The target is a nuclear transport factor 2 family protein from Methylophaga.

Target sequence: MINDIAQFVESWLTAWNQHDLPEIMSHYSDKLEIYSPMLIKLGITATGKLQGKPVIAEYWQQALIKFPDLHFKLSQVTVGVDCLAISYQSVLNLPATEIMFWDTTGQIYKVIACYGVDRENTL

Starting nanobody sequence: QVQLQESGGGLVQPGGSLRLSCAASGSISSLNLMGWYRQPPGKQREWVATILSNGFILYADSVKGRFAISRDNAKNTVYLQMNDLKPEDTAVYYCNARKGSDESWGQGTQVTVSS

In silico complex, binder last:
Amino acid sequence: MINDIAQFVESWLTAWNQHDLPEIMSHYSDKLEIYSPMLIKLGITATGKLQGKPVIAEYWQQALIKFPDLHFKLSQVTVGVDCLAISYQSVLNLPATEIMFWDTTGQIYKVIACYGVDRENTL
Amino acid sequence: QVQLQESGGGLVQPGGSLRLSCAASGSISSLNLMGWYRQPPGKQREWVATILSNGFILYADSVKGRFAISRDNAKNTVYLQMNDLKPEDTAVYYCNARKGSDESWGQGTQVTVSS
Repeated sequence: MINDIAQFVESWLTAWNQHDLPEIMSHYSDKLEIYSPMLIKLGITATGKLQGKPVIAEYWQQALIKFPDLHFKLSQVTVGVDCLAISYQSVLNLPATEIMFWDTTGQIYKVIACYGVDRENTL
Repeated sequence: QVQLQESGGGLVQPGGSLRLSCAASGSISSLNLMGWYRQPPGKQREWVATILSNGFILYADSVKGRFAISRDNAKNTVYLQMNDLKPEDTAVYYCNARKGSDESWGQGTQVTVSS
């Protein structure tokens, strides 16, 4: 169970903003799956789904390499049933929202990443 | 595209140790990741440990503190040191490697933890 939303969000942002991949991955279940339109855009998967903690860790490692100045700026946090949504300014000032679902042990096992679109519905 | 061969499995008592080896047919320094999975009897294959190209290491929660993955680029070999083994660790252990979209698997080595 995530018992302190503010503490989790601070830890998550700090890990990303320090480019600390081991600490980033500590928040996630071994059975993690992510859904992101960026996976399609970058040609990583045709479906926009990536499953497995090691494969996802490698994907995020490449993102940290590609964006050495990566720094997420928190916009908003909202809470649902066994999930939360973190909205933030991502790389290239792209607005992002990640909906994160946690299991009974408090680990995030599913993430749905959403990004702002321009007037032509293009990322 | 790289060929992988595991060795080092066997029968061990609870609390014991084993070291698995995974020899690759070519250079492992160019791979995006190498790691270990296991398939317990009657269950789906599950992830155990991974070493990324930059040396970052990740472990499944069930093995943290007991297992250690390492690699030797000169020998093109990845190891899994398994300590404090439990009956739940009984499985066929598979070596895995990835480069881009290419994924390689070994044939597996049996580890049995039983008194």

All structures and binding outcomes here are computed predictions, with no experimental measurements behind them.

## Candidate 1

Provided the binder carries Asn54 to Thr, in CDR2, its grip on the target is predicted to stay about the same. Asn54 both rests against target Gln61 and hydrogen-bonds to it. The shorter threonine keeps the contact but gives up the bond, which suggests that this bond is worth little. The starting design remains the incumbent, the best design so far.

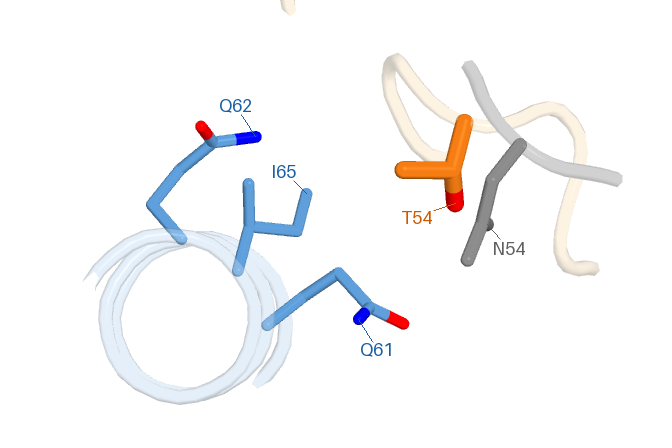
Binder Asn54 to Thr, with the old side chain in gray, the new one in orange, and target Gln61, Gln62 and Ile65 in blue. Only one of the repeated predictions is pictured each time, with dashes for its possible hydrogen bonds; some don't hold up in repeat predictions, and the text doesn't count them.

## Candidate 2

One would expect the variant with Leu52 to Thr and Leu58 to Phe to bind far more weakly than the incumbent. In CDR2, Leu52 lies against target helix residues Ala57, Glu58 and Gln61, while Leu58 meets target Met25. The mutant cannot be placed reliably on the target. Lost nonpolar surface at 52 or added bulk at 58 could be responsible, and neither mutation is kept.

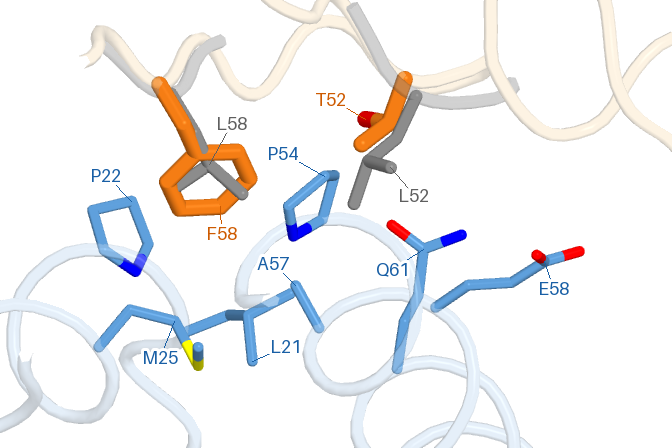
Binder Leu52 to Thr and Leu58 to Phe, with target residues including Met25, Ala57, Glu58 and Gln61.

## Candidate 3

Ser101 to Val, when placed in the incumbent, shifts predicted binding favorably. This CDR3 serine has no consistent partner, whereas valine grazes target Gly43 and Ile44. A nonpolar side chain plausibly suits the neighborhood of an isoleucine, although so light a touch may not explain the whole gain. This candidate becomes the incumbent.

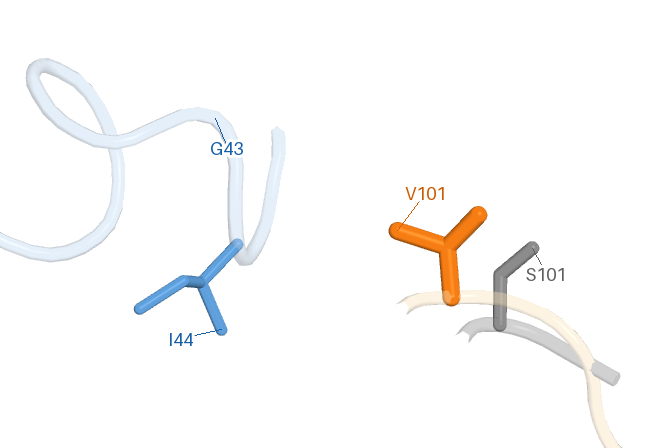
Binder Ser101 to Val beside target Gly43 and Ile44.

## Candidate 4

The Leu52 to Met variant, modelled in complex with the target, seems to bind about as well as the incumbent. The flexible methionine keeps target Ala57, Glu58 and Gln61 and also reaches Leu21. Elsewhere, binder Leu33 picks up target Pro54, but binder Asn54 loses both its packing and its hydrogen bond with target Gln61. The gains and losses may cancel, and the incumbent keeps Leu52.

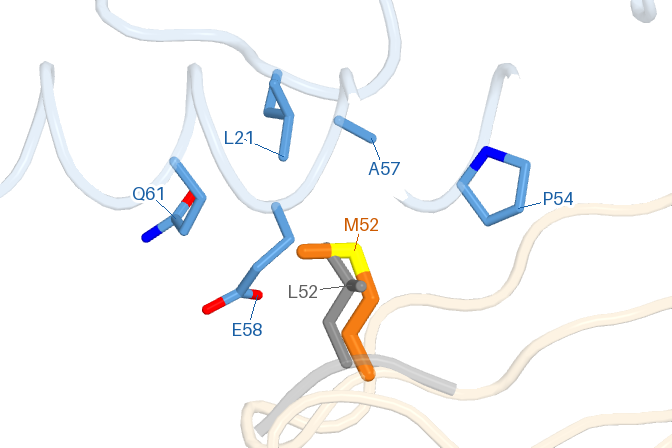
Binder Leu52 to Met among target Leu21, Pro54, Ala57, Glu58 and Gln61.

## Candidate 5

With Asn32 to Leu and Leu58 to Asn present, the binder's hold is predicted to loosen greatly. Asn32, in CDR1, touches and hydrogen-bonds to target Glu58, a bond that a leucine side chain cannot make. The other mutation puts a polar amide where binder Leu58 meets the nonpolar target Met25. Either mismatch could explain why no dependable complex emerges, and both mutations are dropped.

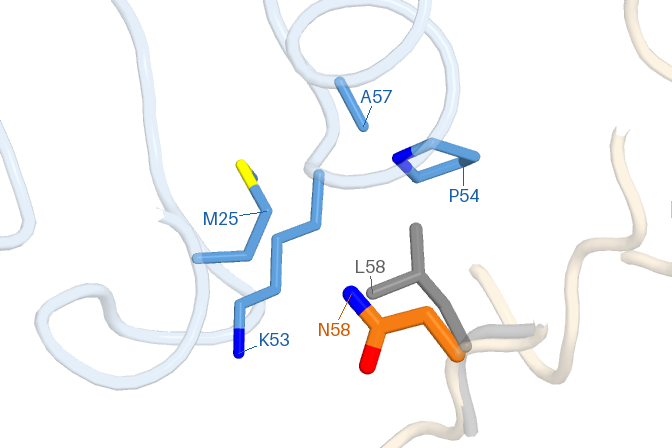
Binder Leu58 to Asn with target Met25, Lys53, Pro54 and Ala57.

## Candidate 6

One would expect the variant with Ile57 to Ala and Val101 to Ser to bind much more weakly than the incumbent. Restoring serine removes the light contact with target Gly43 and Ile44, undoing candidate 3. Binder position 57 has no lasting target contact with either side chain, so the contacts hardly account for a loss this large. Ile57 might support the shape of CDR2, but it is not tested alone. The incumbent stands.

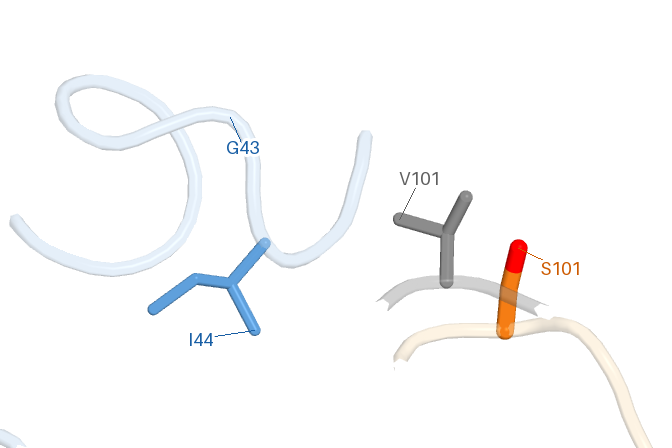
Binder Val101 to Ser beside target Gly43 and Ile44.

## Candidate 7

Arg98 to Gly, introduced into the incumbent's CDR3, shifts computed binding unfavorably. Arginine leans on target Val55, and glycine has no side chain to replace it. Binder Asn32 also loses its packing with target Glu58, as does binder Leu52 with target Gln61. New hydrogen bonds from binder Ser53 to target Glu58 apparently fail to compensate, and Arg98 stays.

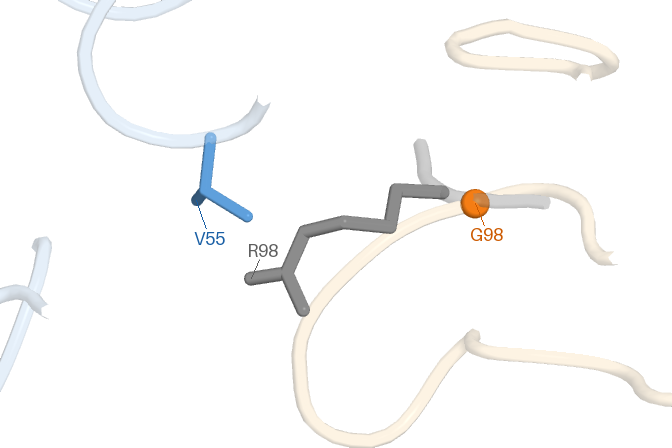
Binder Arg98 to Gly beside target Val55.

## Candidate 8

Modelled with the target, the variant carrying Leu33 to Asn and Leu52 to His appears to be a far weaker binder. In the incumbent, Leu33 of CDR1 touches target Val55, and Leu52 covers target Ala57, Glu58 and Gln61. Both replacements are more polar and may cover this helix poorly. With no trustworthy placement for the mutant, that remains an inference, and neither mutation goes forward.

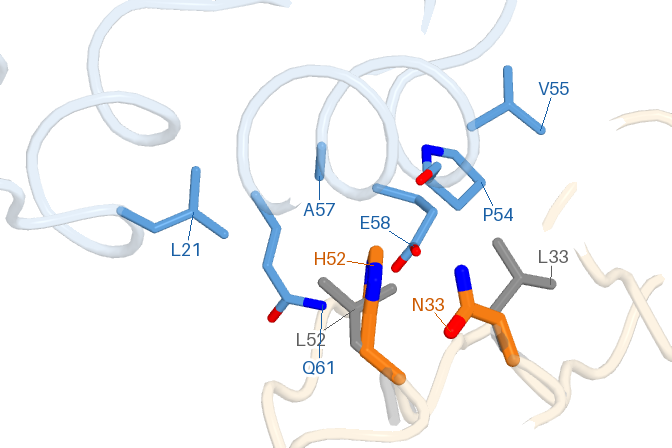
Binder Leu33 to Asn and Leu52 to His, overlaid on the incumbent's pose, near target Val55, Ala57, Glu58 and Gln61.

## Candidate 9

Provided Leu33 to Ala and Leu58 to Asn are both present, the predicted hold on the target loosens sharply. Alanine shortens the side chain that reaches target Val55, and asparagine again offers target Met25 a polar partner. The binding arrangement becomes uncertain, and the pair is discarded. Candidate 5 shares Leu58 to Asn, which casts suspicion on it, though each time it has a companion.

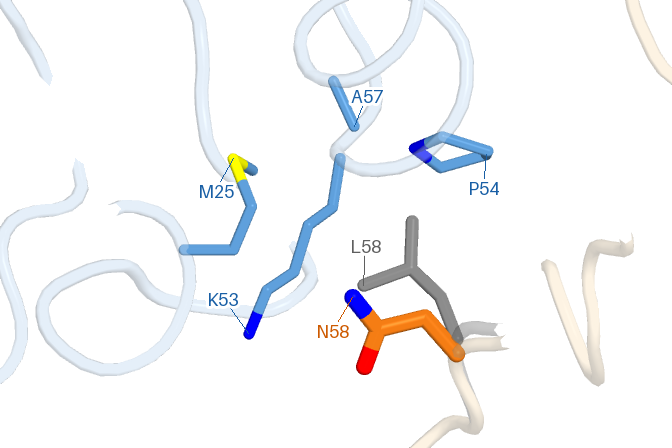
Binder Leu58 to Asn, overlaid on the incumbent's pose, with target Met25, Lys53, Pro54 and Ala57.

## Candidate 10

One would expect Asn32 to Pro together with Leu58 to Ile to weaken binding greatly. Proline lacks the amide that can bond to target Glu58, and it restricts the CDR1 backbone. Isoleucine stays nonpolar but branches closer to the backbone, which could alter the fit against target Met25. There is no credible complex in which to check either idea, and the incumbent is unchanged.

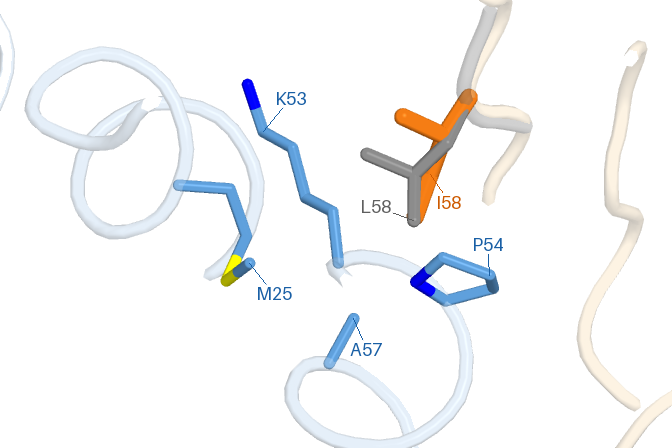
Binder Leu58 to Ile with target Met25, Lys53, Pro54 and Ala57.

## Candidate 11

Thr50 to Arg and Asn54 to Leu, when placed in the incumbent, shift predicted binding very unfavorably. The small Thr50 of CDR2 sits against target Pro54, where a long, charged arginine may not fit. Leucine at binder position 54 cannot keep the side-chain hydrogen bond to target Gln61. The mutant finds no well-defined position on the target and is set aside.

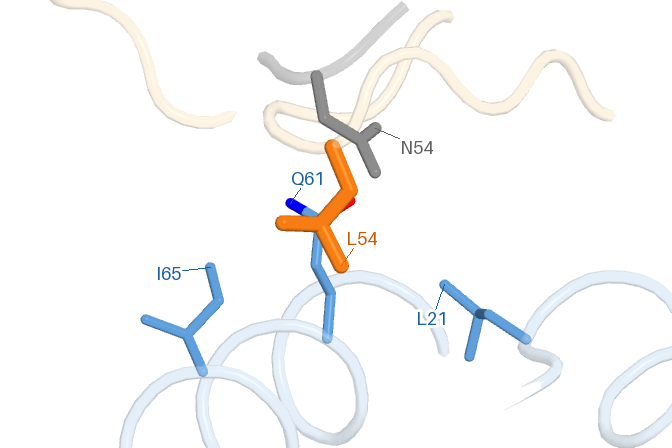
Binder Asn54 to Leu, overlaid on the incumbent's pose, with target Leu21, Gln61 and Ile65.

## Candidate 12

The Leu58 to Pro variant, modelled in complex with the target, is seemingly a weaker binder. Proline loses leucine's contact with target Met25, and although binder Phe56 now touches that methionine, this does not appear to be enough. This single mutation supports a role for Leu58 in packing, though proline may also disturb the backbone. Leu58 is retained.

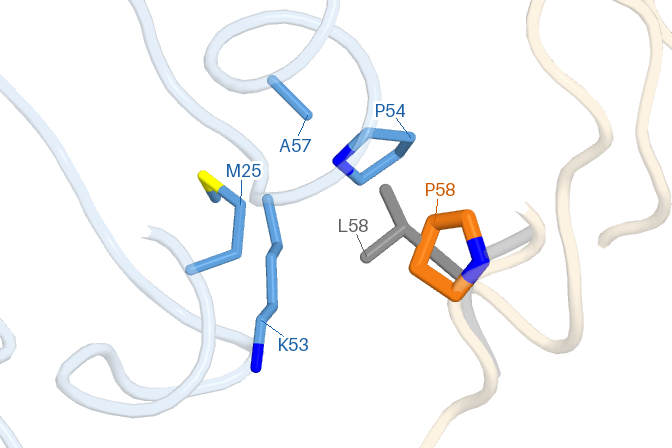
Binder Leu58 to Pro with target Met25, Lys53, Pro54 and Ala57.

## Candidate 13

With Phe56 to Tyr and Arg98 to Lys in place, the binder's hold is expected to loosen a great deal. Tyrosine still lies on target Leu21 and Pro22, and lysine still meets target Val55, so the contacts do not explain the result. Mutations that look conservative can be costly even when their partners stay the same. Neither is adopted.

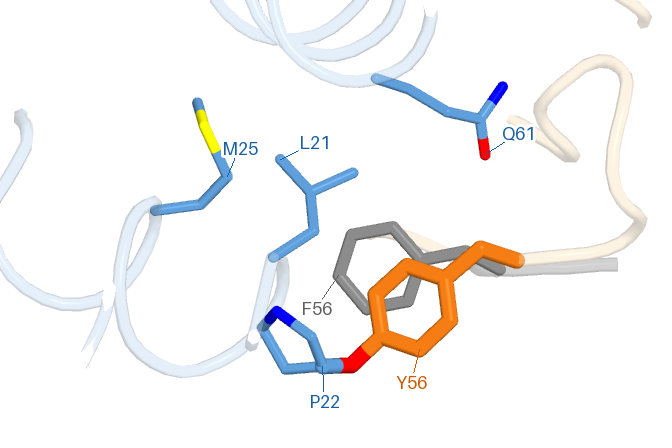
Binder Phe56 to Tyr with target Leu21, Pro22, Met25 and Gln61.

## Candidate 14

One would expect the variant with Ser53 to Gln and Asn54 to Leu to bind about as tightly as the incumbent. Both CDR2 positions lose their hydrogen bonds to target Gln61. Gln53 finds no regular partner, while Leu54 rests on target Gln61 and Ile65, perhaps offsetting the loss. The incumbent stays, but the tolerance of Leu54 here points toward Arg50 as the likelier problem in candidate 11.

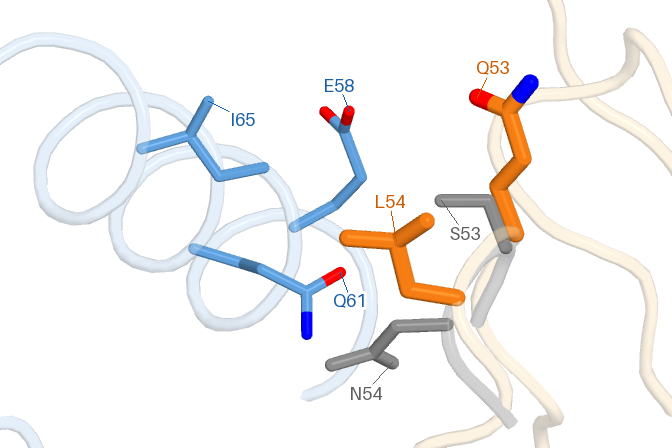
Binder Ser53 to Gln and Asn54 to Leu with target Glu58, Gln61 and Ile65.

## Candidate 15

Arg98 to Glu, when placed in the incumbent, shifts computed binding sharply for the worse. Arginine lies against target Val55, whereas the glutamate variant has no reliable bound position. Glutamate is shorter, and its negative charge may be unwelcome near the target helix that carries Glu58. That would fit a heavier penalty than glycine incurs in candidate 7. Arg98 stays.

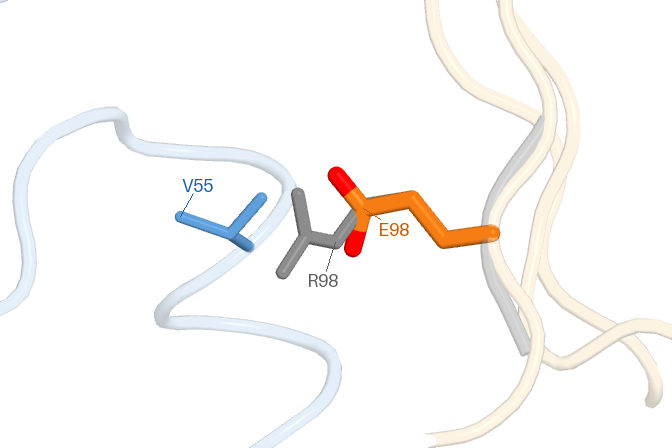
Binder Arg98 to Glu, overlaid on the incumbent's pose, beside target Val55.

## Candidate 16

The Phe56 to Ile variant, modelled with the target, is seemingly a stronger binder. Isoleucine keeps this CDR2 position against target Leu21 and Pro22, while binder Leu52 loses touch with target Ala57. No new contact explains the gain, though a compact aliphatic side chain may fit this nonpolar patch better than a ring. The candidate becomes the incumbent, carrying Ile56 and Val101.

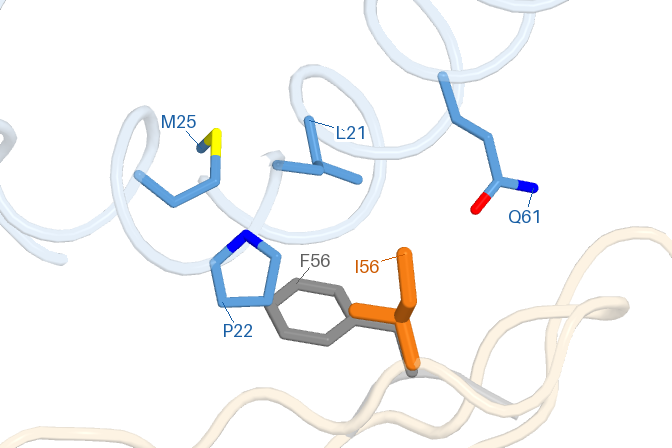
Binder Phe56 to Ile with target Leu21, Pro22, Met25 and Gln61.

## Candidate 17

Provided Leu52 to Met and Gly100 to Leu are present, the binder's hold is predicted to tighten. Gly100, in CDR3, has no stable contact, but leucine nestles against target Ile44, Glu58, Tyr59 and Gln62 and gains a backbone hydrogen bond with Glu58. Met52 keeps target Glu58 and Gln61 and adds Leu21, while binder Leu33 gains target Pro54.

Since Met52 alone makes little difference in candidate 4, the surface buried by Leu100 is the likelier source of the gain. That earlier design has Phe56, however, so the comparison is imperfect. Both mutations enter the incumbent.

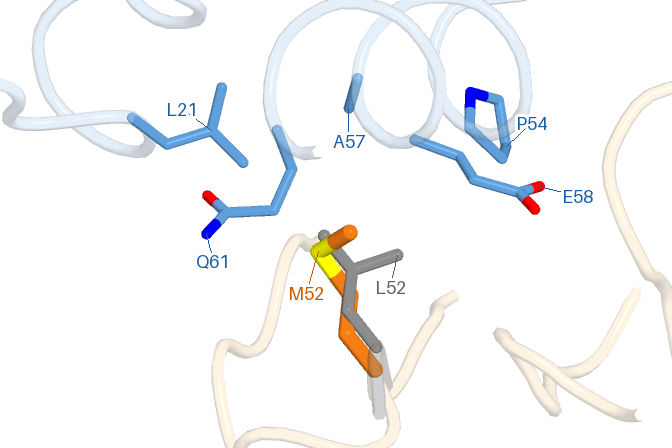
Binder Leu52 to Met among target Leu21, Pro54, Ala57, Glu58 and Gln61.

## Candidate 18

One would expect the variant with Leu58 to Tyr and Leu100 to Val to bind far more weakly than the incumbent. Valine keeps the backbone hydrogen bond with target Glu58 but loses all of leucine's packing, presumably for lack of reach. Tyrosine retains target Met25 and adds Ala57. In the binder's framework, Trp47 loses target Lys53 and Asp61 loses its hydrogen bond to target Gln107. Either mutation could contribute, and neither is kept.

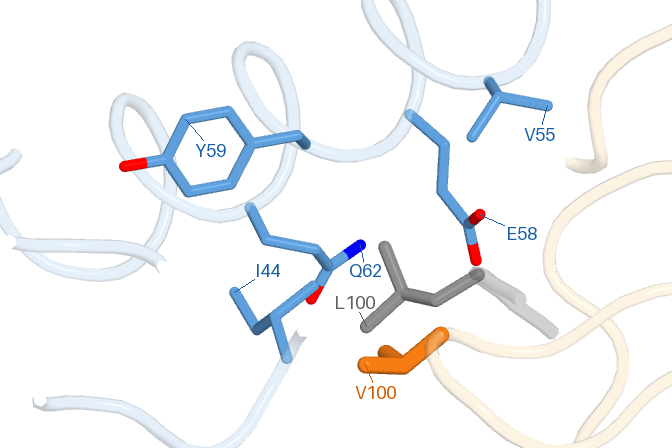
Binder Leu100 to Val with target Ile44, Val55, Glu58, Tyr59 and Gln62.

## The final design

Candidate 17 is the best design overall, combining Leu52 to Met, Phe56 to Ile, Gly100 to Leu and Ser101 to Val. It is predicted to bind far better than the starting nanobody, and its interface is modelled with confidence.

Final sequence: QVQLQESGGGLVQPGGSLRLSCAASGSISSLNLMGWYRQPPGKQREWVATIMSNGIILYADSVKGRFAISRDNAKNTVYLQMNDLKPEDTAVYYCNARKLVDESWGQGTQVTVSS

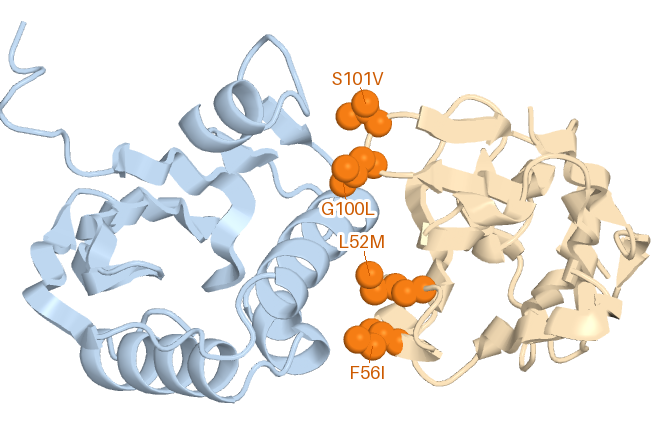
The whole final complex, with the target in pale blue, the binder in pale orange and the side chains that differ from the start as orange spheres.

## What this target wants from a binder

The predictions favor aliphatic side chains of suitable length and shape against the target's helices. Binder Ile56 covers target Leu21 and Pro22, binder Leu58 meets target Met25, and binder Leu100 reaches target Ile44, Glu58, Tyr59 and Gln62. Position 52 accepts leucine or methionine. Valine is preferred to serine at 101, although it is not among the final design's firm contacts.

The favored designs also keep Arg98 against target Val55, Asn32 hydrogen-bonded to target Glu58, and Leu33 and the small Thr50 around target Pro54. In the framework, Trp47 lies on target Asp30, Lys53 and Pro54, while Asp61 hydrogen-bonds to target Gln107 and, through a backbone bond, to Asp30 despite their like charges. Neither framework position is tested. Hydrogen bonds from binder positions 53 and 54 to target Gln61 appear dispensable.

The predictions most directly disfavor glycine or glutamate at binder position 98 and proline at 58. Paired mutations give less certain warnings against polar residues at 52, asparagine or alanine at 33, arginine at 50, valine at 100 and replacing Asn32. Every candidate that replaces Leu58 fares worse, so the predictions favor leaving that leucine in place.